# Reading a Nanobody Interface on an IS200-like Transposase Domain

The surface covered here is a mostly helical patch that mixes greasy side chains, chiefly leucines, with arginines, histidines and a glutamate. Between the helices, a loop exposes backbone that a binder can hydrogen-bond to. The patch belongs to a transposase IS200-like domain-containing protein from Coriobacteriia, and the binder is a nanobody, a single antibody domain that makes contact mainly through three loops, CDR1, CDR2 and CDR3.

All structures and outcomes below are computed, not measured; no experiment has yet tested any of these effects.

Target sequence: MPRKPRSKSPTGYFHVTLRGNGGQLLFDDAEDRIALLQILDAILPKHNIELIAWCLMGNHIHLLIDDPDDRKSDAMHAIAVSYAGRYNARTGHIGHVFQERFWDSPIKSEEYLLEAIRYIHLNPQKAGLAAYHEYPWSSHREYLMSARSRPHVTGSVVDILFPTPRSYLQLMESAPSLPYRPSATAKVREEDLCEFGTAIVQSVAGCAPTELKSISKALRNEAILALRKEGLTIKQVQLLTGLGTWIIKNAA

Starting nanobody sequence: EVQLLESGGGLVQPGGSLRLSCAASGRISSFVLMAWFRQAPGKERELVSEITSYGTTAYADSVKGRFTISRDNSKNTLYLQMNSLKPEDTAVYYCNAFRYGGPGLAEYWGQGTLVTVSS

Here is the predicted structure of the unmutated complex.
Amino acid sequence: MPRKPRSKSPTGYFHVTLRGNGGQLLFDDAEDRIALLQILDAILPKHNIELIAWCLMGNHIHLLIDDPDDRKSDAMHAIAVSYAGRYNARTGHIGHVFQERFWDSPIKSEEYLLEAIRYIHLNPQKAGLAAYHEYPWSSHREYLMSARSRPHVTGSVVDILFPTPRSYLQLMESAPSLPYRPSATAKVREEDLCEFGTAIVQSVAGCAPTELKSISKALRNEAILALRKEGLTIKQVQLLTGLGTWIIKNAA
Amino acid sequence: EVQLLESGGGLVQPGGSLRLSCAASGRISSFVLMAWFRQAPGKERELVSEITSYGTTAYADSVKGRFTISRDNSKNTLYLQMNSLKPEDTAVYYCNAFRYGGPGLAEYWGQGTLVTVSS
Repeated sequence: MPRKPRSKSPTGYFHVTLRGNGGQLLFDDAEDRIALLQILDAILPKHNIELIAWCLMGNHIHLLIDDPDDRKSDAMHAIAVSYAGRYNARTGHIGHVFQERFWDSPIKSEEYLLEAIRYIHLNPQKAGLAAYHEYPWSSHREYLMSARSRPHVTGSVVDILFPTPRSYLQLMESAPSLPYRPSATAKVREEDLCEFGTAIVQSVAGCAPTELKSISKALRNEAILALRKEGLTIKQVQLLTGLGTWIIKNAA
Repeated sequence: EVQLLESGGGLVQPGGSLRLSCAASGRISSFVLMAWFRQAPGKERELVSEITSYGTTAYADSVKGRFTISRDNSKNTLYLQMNSLKPEDTAVYYCNAFRYGGPGLAEYWGQGTLVTVSS
């Protein structure tokens, strides 16, 4: 049976995550990280993919890409095979280095593109590894360089988004204006449930989650579908909204 | 504590030139972004030019081709070369800088130097 197609992006931009198999570390040292960046440099252009942002965590990789030709599946496979081959030959490791399926989140708008950039560059800081500007394995420093000087970032949209270096630094110093979660965090964490779910309902229906029962059936169901699409379970939607499970299950 | 001190302002005729300097009490190599702002009487302070620690520059449209920002880490000084000066360039010019401070940025301002362009 054919595999279901991945979601399309209205912008052509995607936040992609490659994870270590079983959560394993991907990199033993700086040479492994450099090798991965070199593999990206070689493979992404062959697929007409531009790299907008990147971050190499210990057990996973964040990429933000412009993929106008829908080639990301082929490119990610080639990257994973090339890096795993090098890693296994060097280390004697046997088996898969990466999880078989990468994760992708289509970027819905320019506003979400900005939030994805912030998320990717802040990821090491949120993980407690380093201040975002001290972590050497992200694209943060490339945003302070001219386009010609960037070692890995090729996406021309960066210069459109940030006409001045000050405008990029202002983004990094500002609080998020939209809820943003890549698909790699499919389950909503309990500490985030109320804030994240409230932001979604406010964006879609213009009301508090507990007020959904008092608005039109069409808007209520649209908000429920949005919550489910963003990864809330039926039980989480019920806890957030107070709606009955029959209503939640039948919002389609 | 970082201090920024501007100098080089003065009275100049239209079409003339001035060079502004901003001396820093700390090493300017530690500043990720340095800039010149200006404020004319009765107007809001506006960005004139900026330069990153990587040497990337930006200019306000009103000064492009006439003004040049530069930094000299050995002299610990930021410069603004202002050529073909016009009466509308009359303002107090301020040095501005950002340094990384822990998880975020620390911002510093100088006290300003007056530039008057008048016949």

Residues are numbered sequentially along each chain, not by an antibody scheme.

In the starting design, Arg166 of the target is the busiest contact. The binder's Glu50 (CDR2) forms a salt bridge with it and also hydrogen-bonds to its backbone, Asn96 (CDR3) hydrogen-bonds to it, and Leu33 (CDR1), Phe37 (framework) and Phe98 (CDR3) lie against it. Thr52 and Thr56 (CDR2) hydrogen-bond to target backbone at Leu144, and Thr56 also to that of Ser146. Tyr54 (CDR2) covers Arg141, Leu144 and Met145. In CDR3, Tyr100 meets His133 and His140, while Leu105 meets Leu169 and Glu173.

Each candidate below changes the running best, which at first is this starting design.

## 1. Val32Ile + Leu33Lys

Both changes fell in CDR1. In the running best, Val32 rested on the target's Leu144, and Leu33 sat against Arg166 and Leu169.

Carrying Val32Ile + Leu33Lys, the complex with the target was predicted to be far less stable than the running best, so the starting design was kept. The model gave no reliable placement, leaving no new contacts to read. A likely factor is that lysine brings a positive charge close to Arg166, which is also positive, but the pair was not separated.

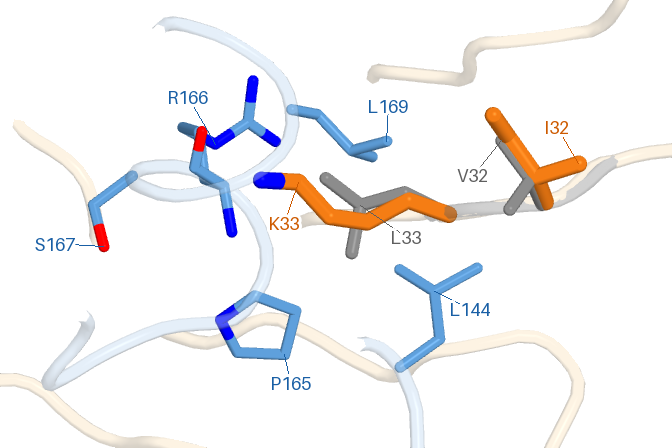
Val32Ile and Leu33Lys laid onto the earlier design's pose, with old side chains in gray, new ones in orange, and target residues including Leu144, Arg166 and Leu169 in blue. Throughout, dashed lines are the polar contacts of just the one model drawn; the description keeps to bonds found in a majority of the models.

## 2. Thr56Glu + Leu105Tyr

Thr56, in CDR2, used its side chain to hydrogen-bond to the backbone of the target's Leu144 and Ser146. Leu105, in CDR3, lay against Leu169 and Glu173, and its own backbone hydrogen-bonded to Glu173.

With Thr56Glu + Leu105Tyr, the predicted affinity of the binder for the target fell sharply, and the changes were dropped. The complex could not be placed with confidence. Both new side chains are larger than the old ones, and one is charged, so either may have fitted poorly.

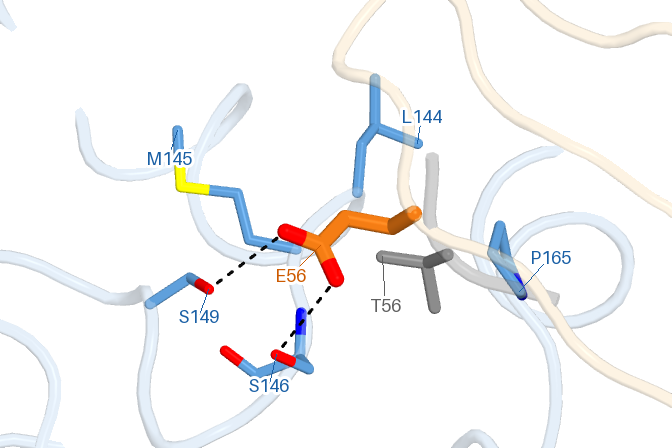
Thr56Glu beside target residues Leu144, Met145, Ser146 and Pro165.

## 3. Tyr100Trp + Pro103Lys + Leu105Pro

All three changes were in CDR3. Tyr100 lay on the target's His133 and hydrogen-bonded to His140. Pro103 only grazed the target, and Leu105 held Leu169 and Glu173 as before.

Following Tyr100Trp + Pro103Lys + Leu105Pro, the target was expected to be bound worse than by the running best, which stayed in place. Trp100 covered Tyr132 and His133 but lost the bond to His140. Lys103 found no lasting contact, and Pro105 kept only its packing against Glu173. The backbone bond from Gly102 to His133 also went. The lost hydrogen bonds probably outweighed a few gains, including a salt bridge from the binder's Glu107 to Arg166.

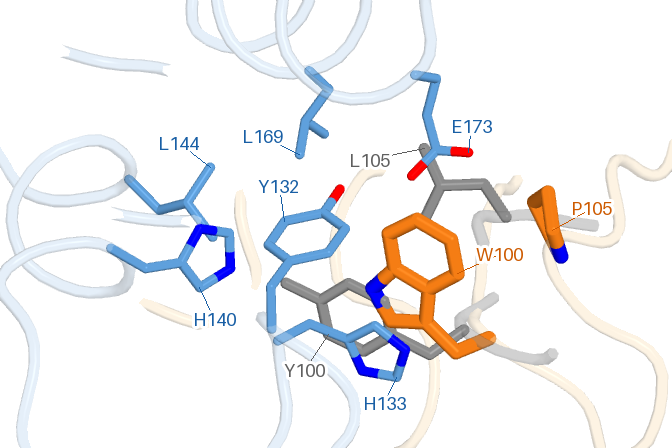
Tyr100Trp and Leu105Pro near target residues His133, His140, Leu169 and Glu173.

## 4. Gly101Val

This single change was also in CDR3. Gly101 made no steady contact with the target.

Carrying Gly101Val, the complex was predicted to be more stable than the running best, and this candidate took its place. Val101 did not touch the target steadily either, so the contacts do not explain the gain. One possibility is that valine, less flexible than glycine, helps the loop hold its shape.

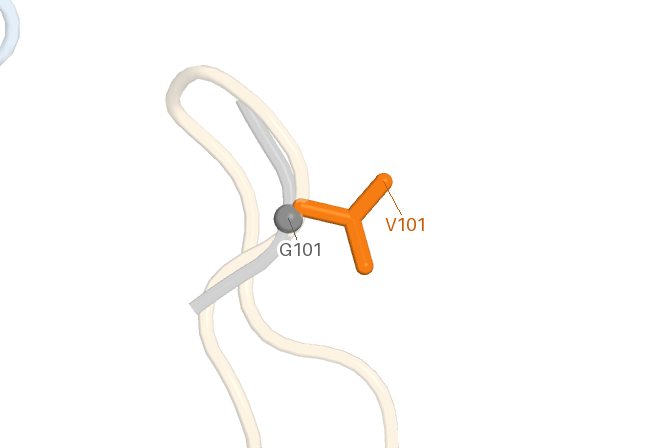
Gly101Val in CDR3, with no target residue close enough to be drawn.

## 5. Pro103Tyr + Leu105Ile

Two CDR3 positions changed. Pro103 still made only slight contact, while Leu105 sat on the target's Leu169 and Glu173 and kept its backbone bond to Glu173.

With Pro103Tyr + Leu105Ile, the predicted affinity of the binder for the target rose, and both changes were carried forward. Tyr103 now rested on Gln125 and Ala131, and Ile105 reproduced every contact of the leucine. Val32 and Phe98 of the binder also reached Leu169. The larger side chain at 103 probably helped by covering more of the target, though the two changes were not tested apart.

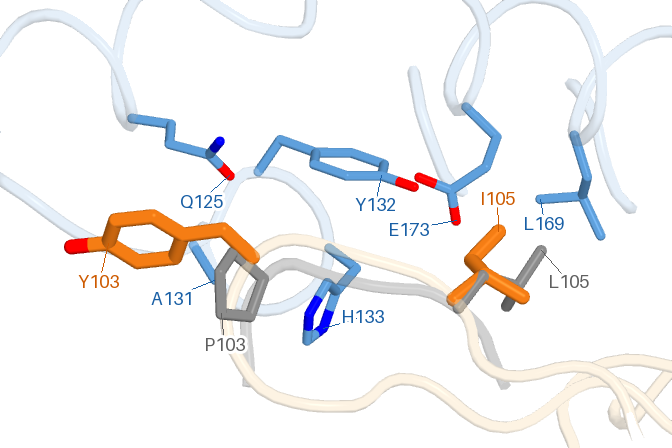
Pro103Tyr and Leu105Ile near target residues Gln125, Ala131, Leu169 and Glu173.

## 6. Tyr54Phe + Phe98Tyr + Tyr100Phe

Here two tyrosines lost a hydroxyl and a phenylalanine gained one. Tyr54, in CDR2, covered the target's Arg141, Leu144 and Met145. In CDR3, Phe98 lay on Arg166 and Leu169, and Tyr100 paired with His133 and His140.

Following Tyr54Phe + Phe98Tyr + Tyr100Phe, the target was predicted to be bound worse than by the running best, which was retained. Phe54 kept all its contacts, and Tyr98 added a hydrogen bond to Arg166. Phe100 touched His133 and Leu169 but could no longer hydrogen-bond to His140, a plausible cost, though not an isolated one.

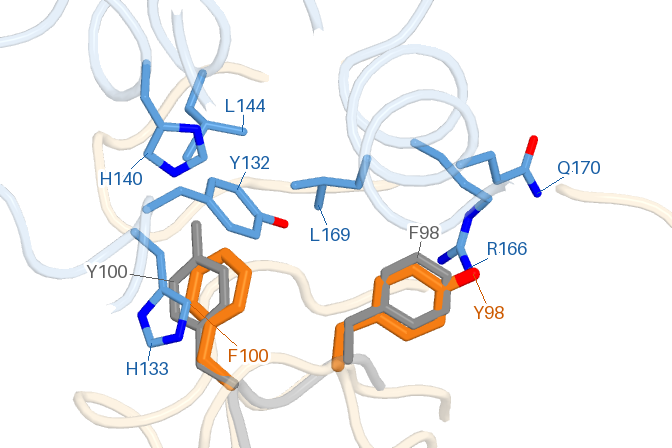
Phe98Tyr and Tyr100Phe near target residues His133, His140, Arg166 and Leu169.

## 7. Thr52Asn + Thr56Gly + Phe98Tyr

Two changes were in CDR2 and one in CDR3. Thr52 hydrogen-bonded to the backbone of the target's Leu144 and touched Pro165. Thr56 bonded to the backbone of Leu144 and Ser146 while lying on Met145 and Ser146. Phe98 covered Arg166 and Leu169.

Carrying Thr52Asn + Thr56Gly + Phe98Tyr, the complex was modelled as far less stable than the running best, and the set was rejected. Asn52 kept its bond but not its contact with Pro165, Gly56 made no steady contact, and Tyr98 gained a bond to Glu173. The binder's Glu50 also lost its bond to the backbone of Arg166. Glycine has no side chain with which to replace threonine's bonds, which probably contributed.

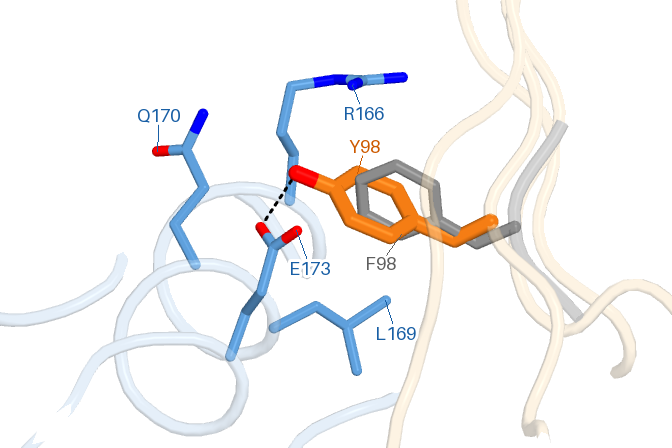
Phe98Tyr near target residues Arg166, Leu169 and Glu173.

## 8. Ser30Gly + Phe31Ile + Phe98Leu

Ser30 and Phe31, in CDR1, had no steady contact with the target. Phe98, in CDR3, lay on Arg166 and Leu169.

With Ser30Gly + Phe31Ile + Phe98Leu, the binder's predicted affinity for the target rose, and this became the running best. Gly30 and Ile31 still did not touch the target, and Leu98 kept Arg166 but let go of Leu169, as did Val32. In exchange, Leu33 reached Pro165 and Ala58 reached Thr164. This modest reshuffling does not clearly account for the gain, nor does it show which change mattered.

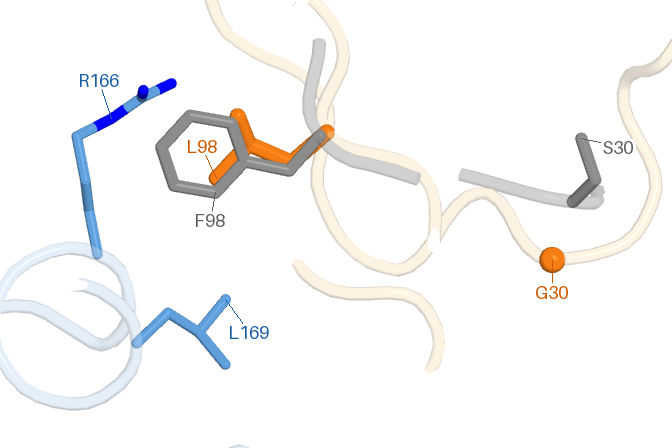
Ser30Gly and Phe98Leu, with target residues Arg166 and Leu169.

## 9. Tyr103Phe

This change removed only the hydroxyl of Tyr103, the CDR3 residue resting on the target's Gln125 and Ala131.

Following Tyr103Phe, the target was expected to be bound about as well as by the running best, which kept its tyrosine. Phe103 touched the same two residues, suggesting that the hydroxyl adds little here.

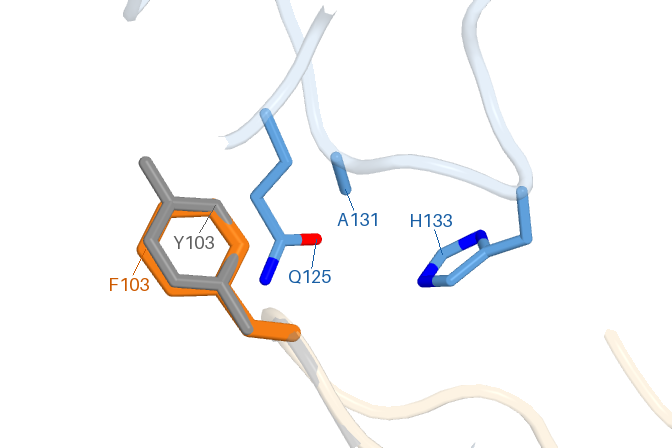
Tyr103Phe near target residues Gln125, Ala131 and His133.

## 10. Leu33Tyr + Glu50Ala + Asn96Asp

The three changes, one in each CDR, surrounded the target's Arg166. Leu33 lay on Pro165 and Arg166, Glu50 held Arg166 by a salt bridge and a bond to its backbone, and Asn96 hydrogen-bonded to it.

Carrying Leu33Tyr + Glu50Ala + Asn96Asp, the complex was predicted to be far less stable than the running best, so nothing was carried forward. Tyr33 kept only Arg166, and Ala50 had no steady contact. Asp96 did form a salt bridge with Arg166, yet Phe37 lost its contact there. The new charge at 96 apparently did not make up for the other losses, among them the negative charge of Glu50.

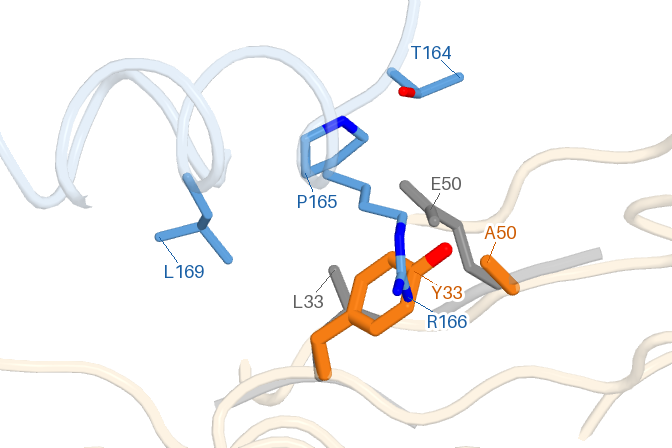
Leu33Tyr and Glu50Ala near target residues Pro165, Arg166 and Leu169.

## 11. Tyr103Lys

At the same CDR3 position, the aromatic ring over the target's Gln125 and Ala131 gave way to a long, positively charged chain.

With Tyr103Lys, the predicted affinity of the binder for the target stayed about where it was, and the running best was left unchanged. Lys103 still lay along Gln125 and Ala131, so an aromatic ring does not seem essential at this spot.

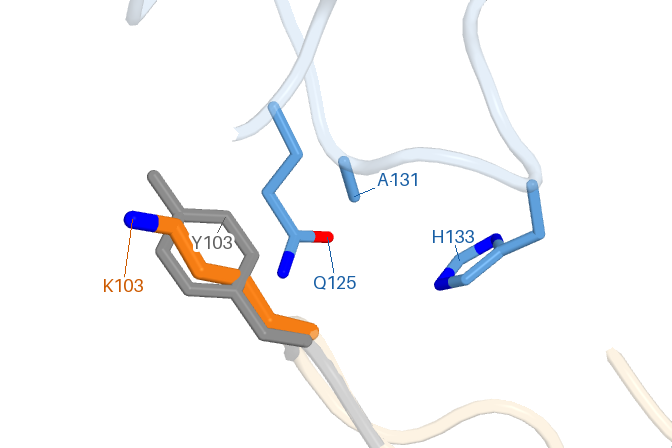
Tyr103Lys near target residues Gln125, Ala131 and His133.

## 12. Thr52Gln + Asn96Leu + Tyr100Phe

Each old residue made a hydrogen bond: Thr52 (CDR2) to the backbone of the target's Leu144, Asn96 (CDR3) to Arg166, and Tyr100 (CDR3) to His140.

Following Thr52Gln + Asn96Leu + Tyr100Phe, the target was predicted to be bound far worse than by the running best, and the set was dropped. No dependable pose emerged, so the new contacts are unknown. Leucine and phenylalanine side chains cannot hydrogen-bond, which may explain part of the fall.

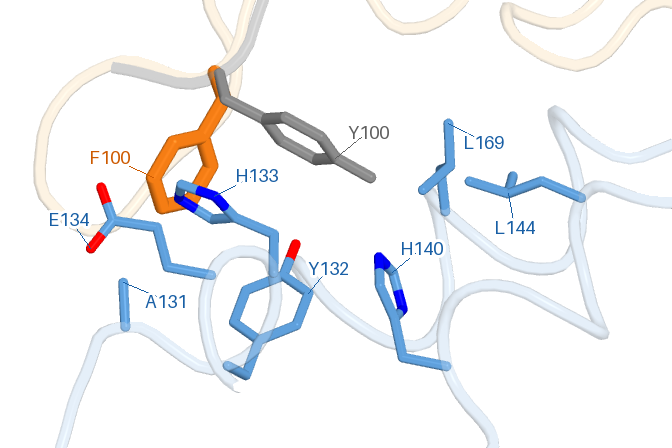
Tyr100Phe laid onto the earlier design's pose, near target residues His133, His140 and Leu169.

## 13. Asn96Trp + Tyr103Phe + Ile105Leu

All three positions were in CDR3. Asn96 hydrogen-bonded to the target's Arg166, Tyr103 covered Gln125 and Ala131, and Ile105 held Leu169 and Glu173.

Carrying Asn96Trp + Tyr103Phe + Ile105Leu, the complex was modelled as far less stable than the running best, which remained. Phe103 and Leu105 kept the contacts of the residues they replaced. Trp96 made only marginal contact with Arg166, and Leu33 and Phe37 also lost contacts. Since Tyr103Phe alone had been neutral, suspicion falls on the bulky Trp96, though Ile105Leu was never tested alone.

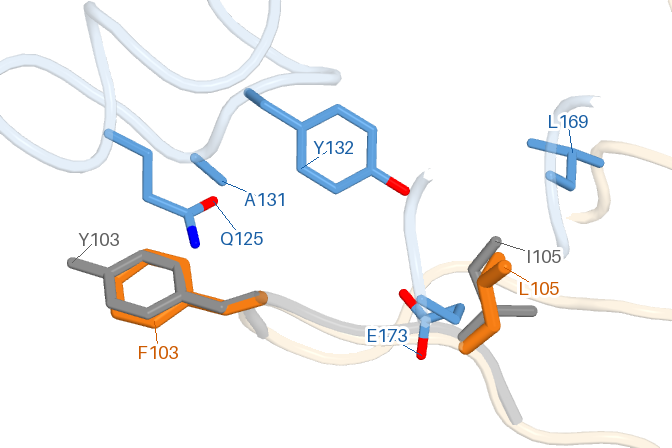
Tyr103Phe and Ile105Leu near target residues Gln125, Ala131, Leu169 and Glu173.

## 14. Thr52Trp + Tyr103Val

Thr52, in CDR2, bonded to the backbone of the target's Leu144 and lay on Leu144 and Pro165. Tyr103, in CDR3, covered Gln125 and Ala131.

With Thr52Trp + Tyr103Val, the binder's predicted affinity for the target fell steeply, and neither change was kept. The model found no trustworthy pose. Tryptophan is much larger than threonine and may not fit at 52, but the two effects cannot be told apart.

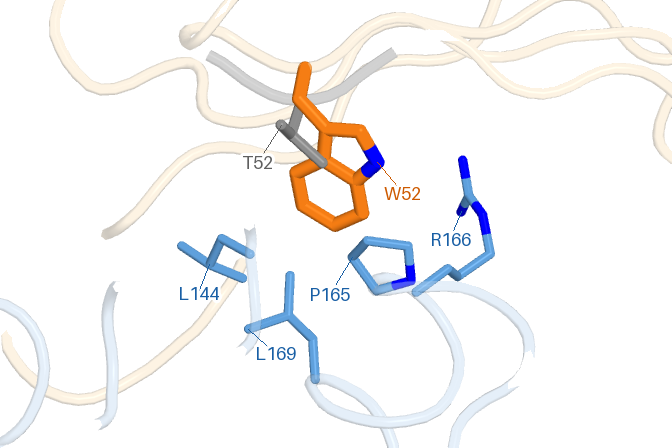
Thr52Trp near target residues Leu144, Pro165 and Arg166.

## 15. Ala58Leu + Ile105Ser

Ala58, at the end of CDR2, touched the target's Thr164. Ile105, in CDR3, lay on Leu169 and Glu173, with a backbone bond to Glu173.

Following Ala58Leu + Ile105Ser, the target was expected to be bound far worse than by the running best, which stood. Leu58 still met Thr164. Ser105 kept the backbone bond and added a side-chain bond to Glu173, but no longer covered Leu169. Small, polar serine is a poor substitute for isoleucine against a leucine, which probably contributed.

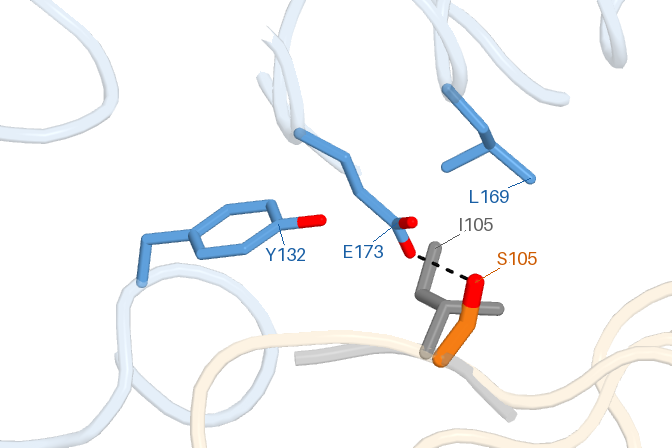
Ile105Ser near target residues Tyr132, Leu169 and Glu173.

## 16. Tyr103His

Tyr103 in CDR3, still lying on the target's Gln125 and Ala131, was exchanged for a smaller, more polar ring.

Carrying Tyr103His, the complex was predicted to be about as stable as the running best, which was not replaced. His103 rested on the same two residues, and that shared contact may be why so little changed.

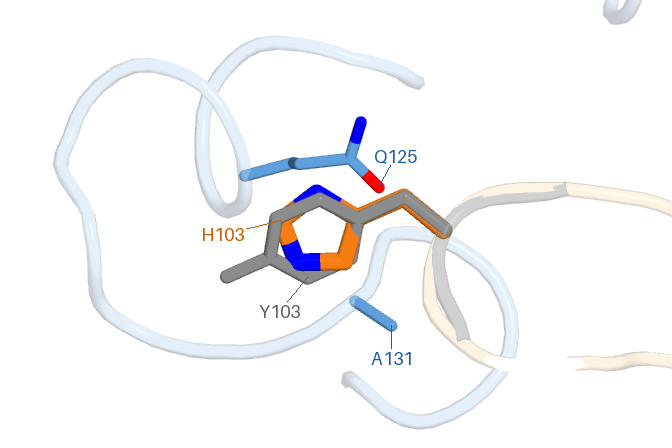
Tyr103His near target residues Gln125 and Ala131.

## 17. Leu33Gln + Ala35Gln + Gly102Ile

Leu33 (CDR1) lay on the target's Pro165 and Arg166, and nearby Ala35 made only faint contact with Arg166. Gly102 (CDR3) hydrogen-bonded to His133 through its backbone.

With Leu33Gln + Ala35Gln + Gly102Ile, the predicted affinity of the binder for the target dropped severely, and the running best was kept. No reliable pose was obtained. Putting polar glutamine in place of two greasy residues may have hurt, as may the added bulk at 102.

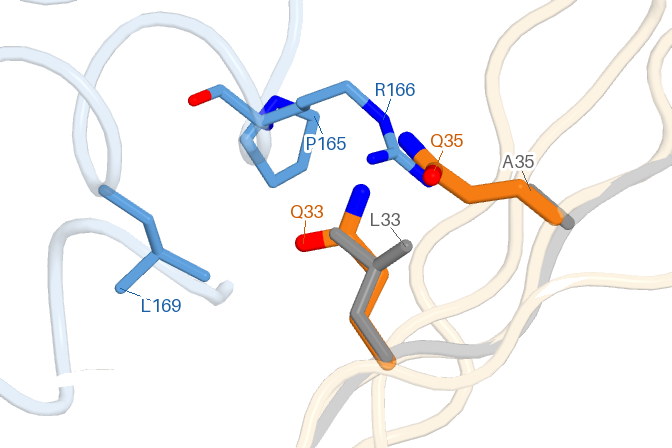
Leu33Gln and Ala35Gln laid onto the earlier design's pose, near target residues Pro165, Arg166 and Leu169.

## The best design

The overall best was the eighth candidate, predicted to bind far better than the starting design. It carries Ser30Gly, Phe31Ile, Phe98Leu, Gly101Val, Pro103Tyr and Leu105Ile.

Final nanobody sequence: EVQLLESGGGLVQPGGSLRLSCAASGRISGIVLMAWFRQAPGKERELVSEITSYGTTAYADSVKGRFTISRDNSKNTLYLQMNSLKPEDTAVYYCNALRYVGYGIAEYWGQGTLVTVSS

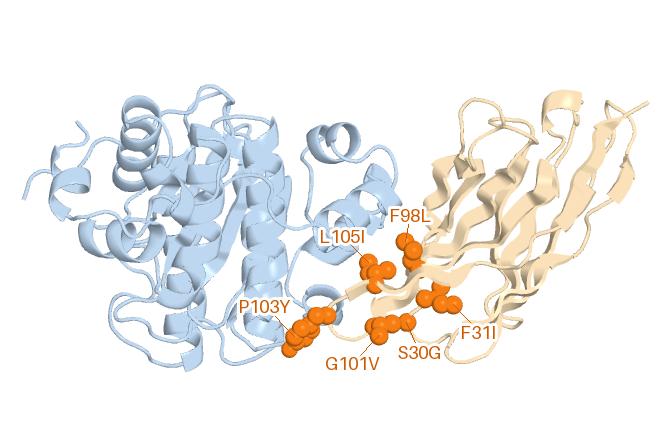
The whole final complex, with the target in pale blue, the binder in pale orange, and the side chains that differ from the start as orange spheres.

## What this target wants from a binder

The predictions favor a binder built around Arg166. Glu50 supplies a negative charge and Asn96 a hydrogen bond; every set that replaced either one fared far worse, though neither was tested alone. Position 33 seems to want a greasy side chain of leucine's size, as the sets bringing lysine, tyrosine or glutamine there all failed badly.

Along the loop near Leu144 and Ser146, threonines at 52 and 56 suit the exposed backbone. Larger residues at either position, or glycine at 56, appeared only in sets that did much worse. At 100, tyrosine can both cover His133 and bond to His140, and sets with tryptophan or phenylalanine lost ground.

Position 105 favors leucine or isoleucine against Leu169; tyrosine, proline and serine all came in losing sets. Position 103 is forgiving: tyrosine, phenylalanine, lysine and histidine performed about equally, each reaching Gln125 and Ala131. Gly101Val, which helped on its own without touching the target, shows that a loop residue can matter without direct contact.

The predictions therefore advise against putting a positive charge at 33, removing the charge at 50, or giving up the hydrogen bonds at 52, 56, 96 and 100. Most of these warnings rest on changes made together, so single changes would be needed to confirm them.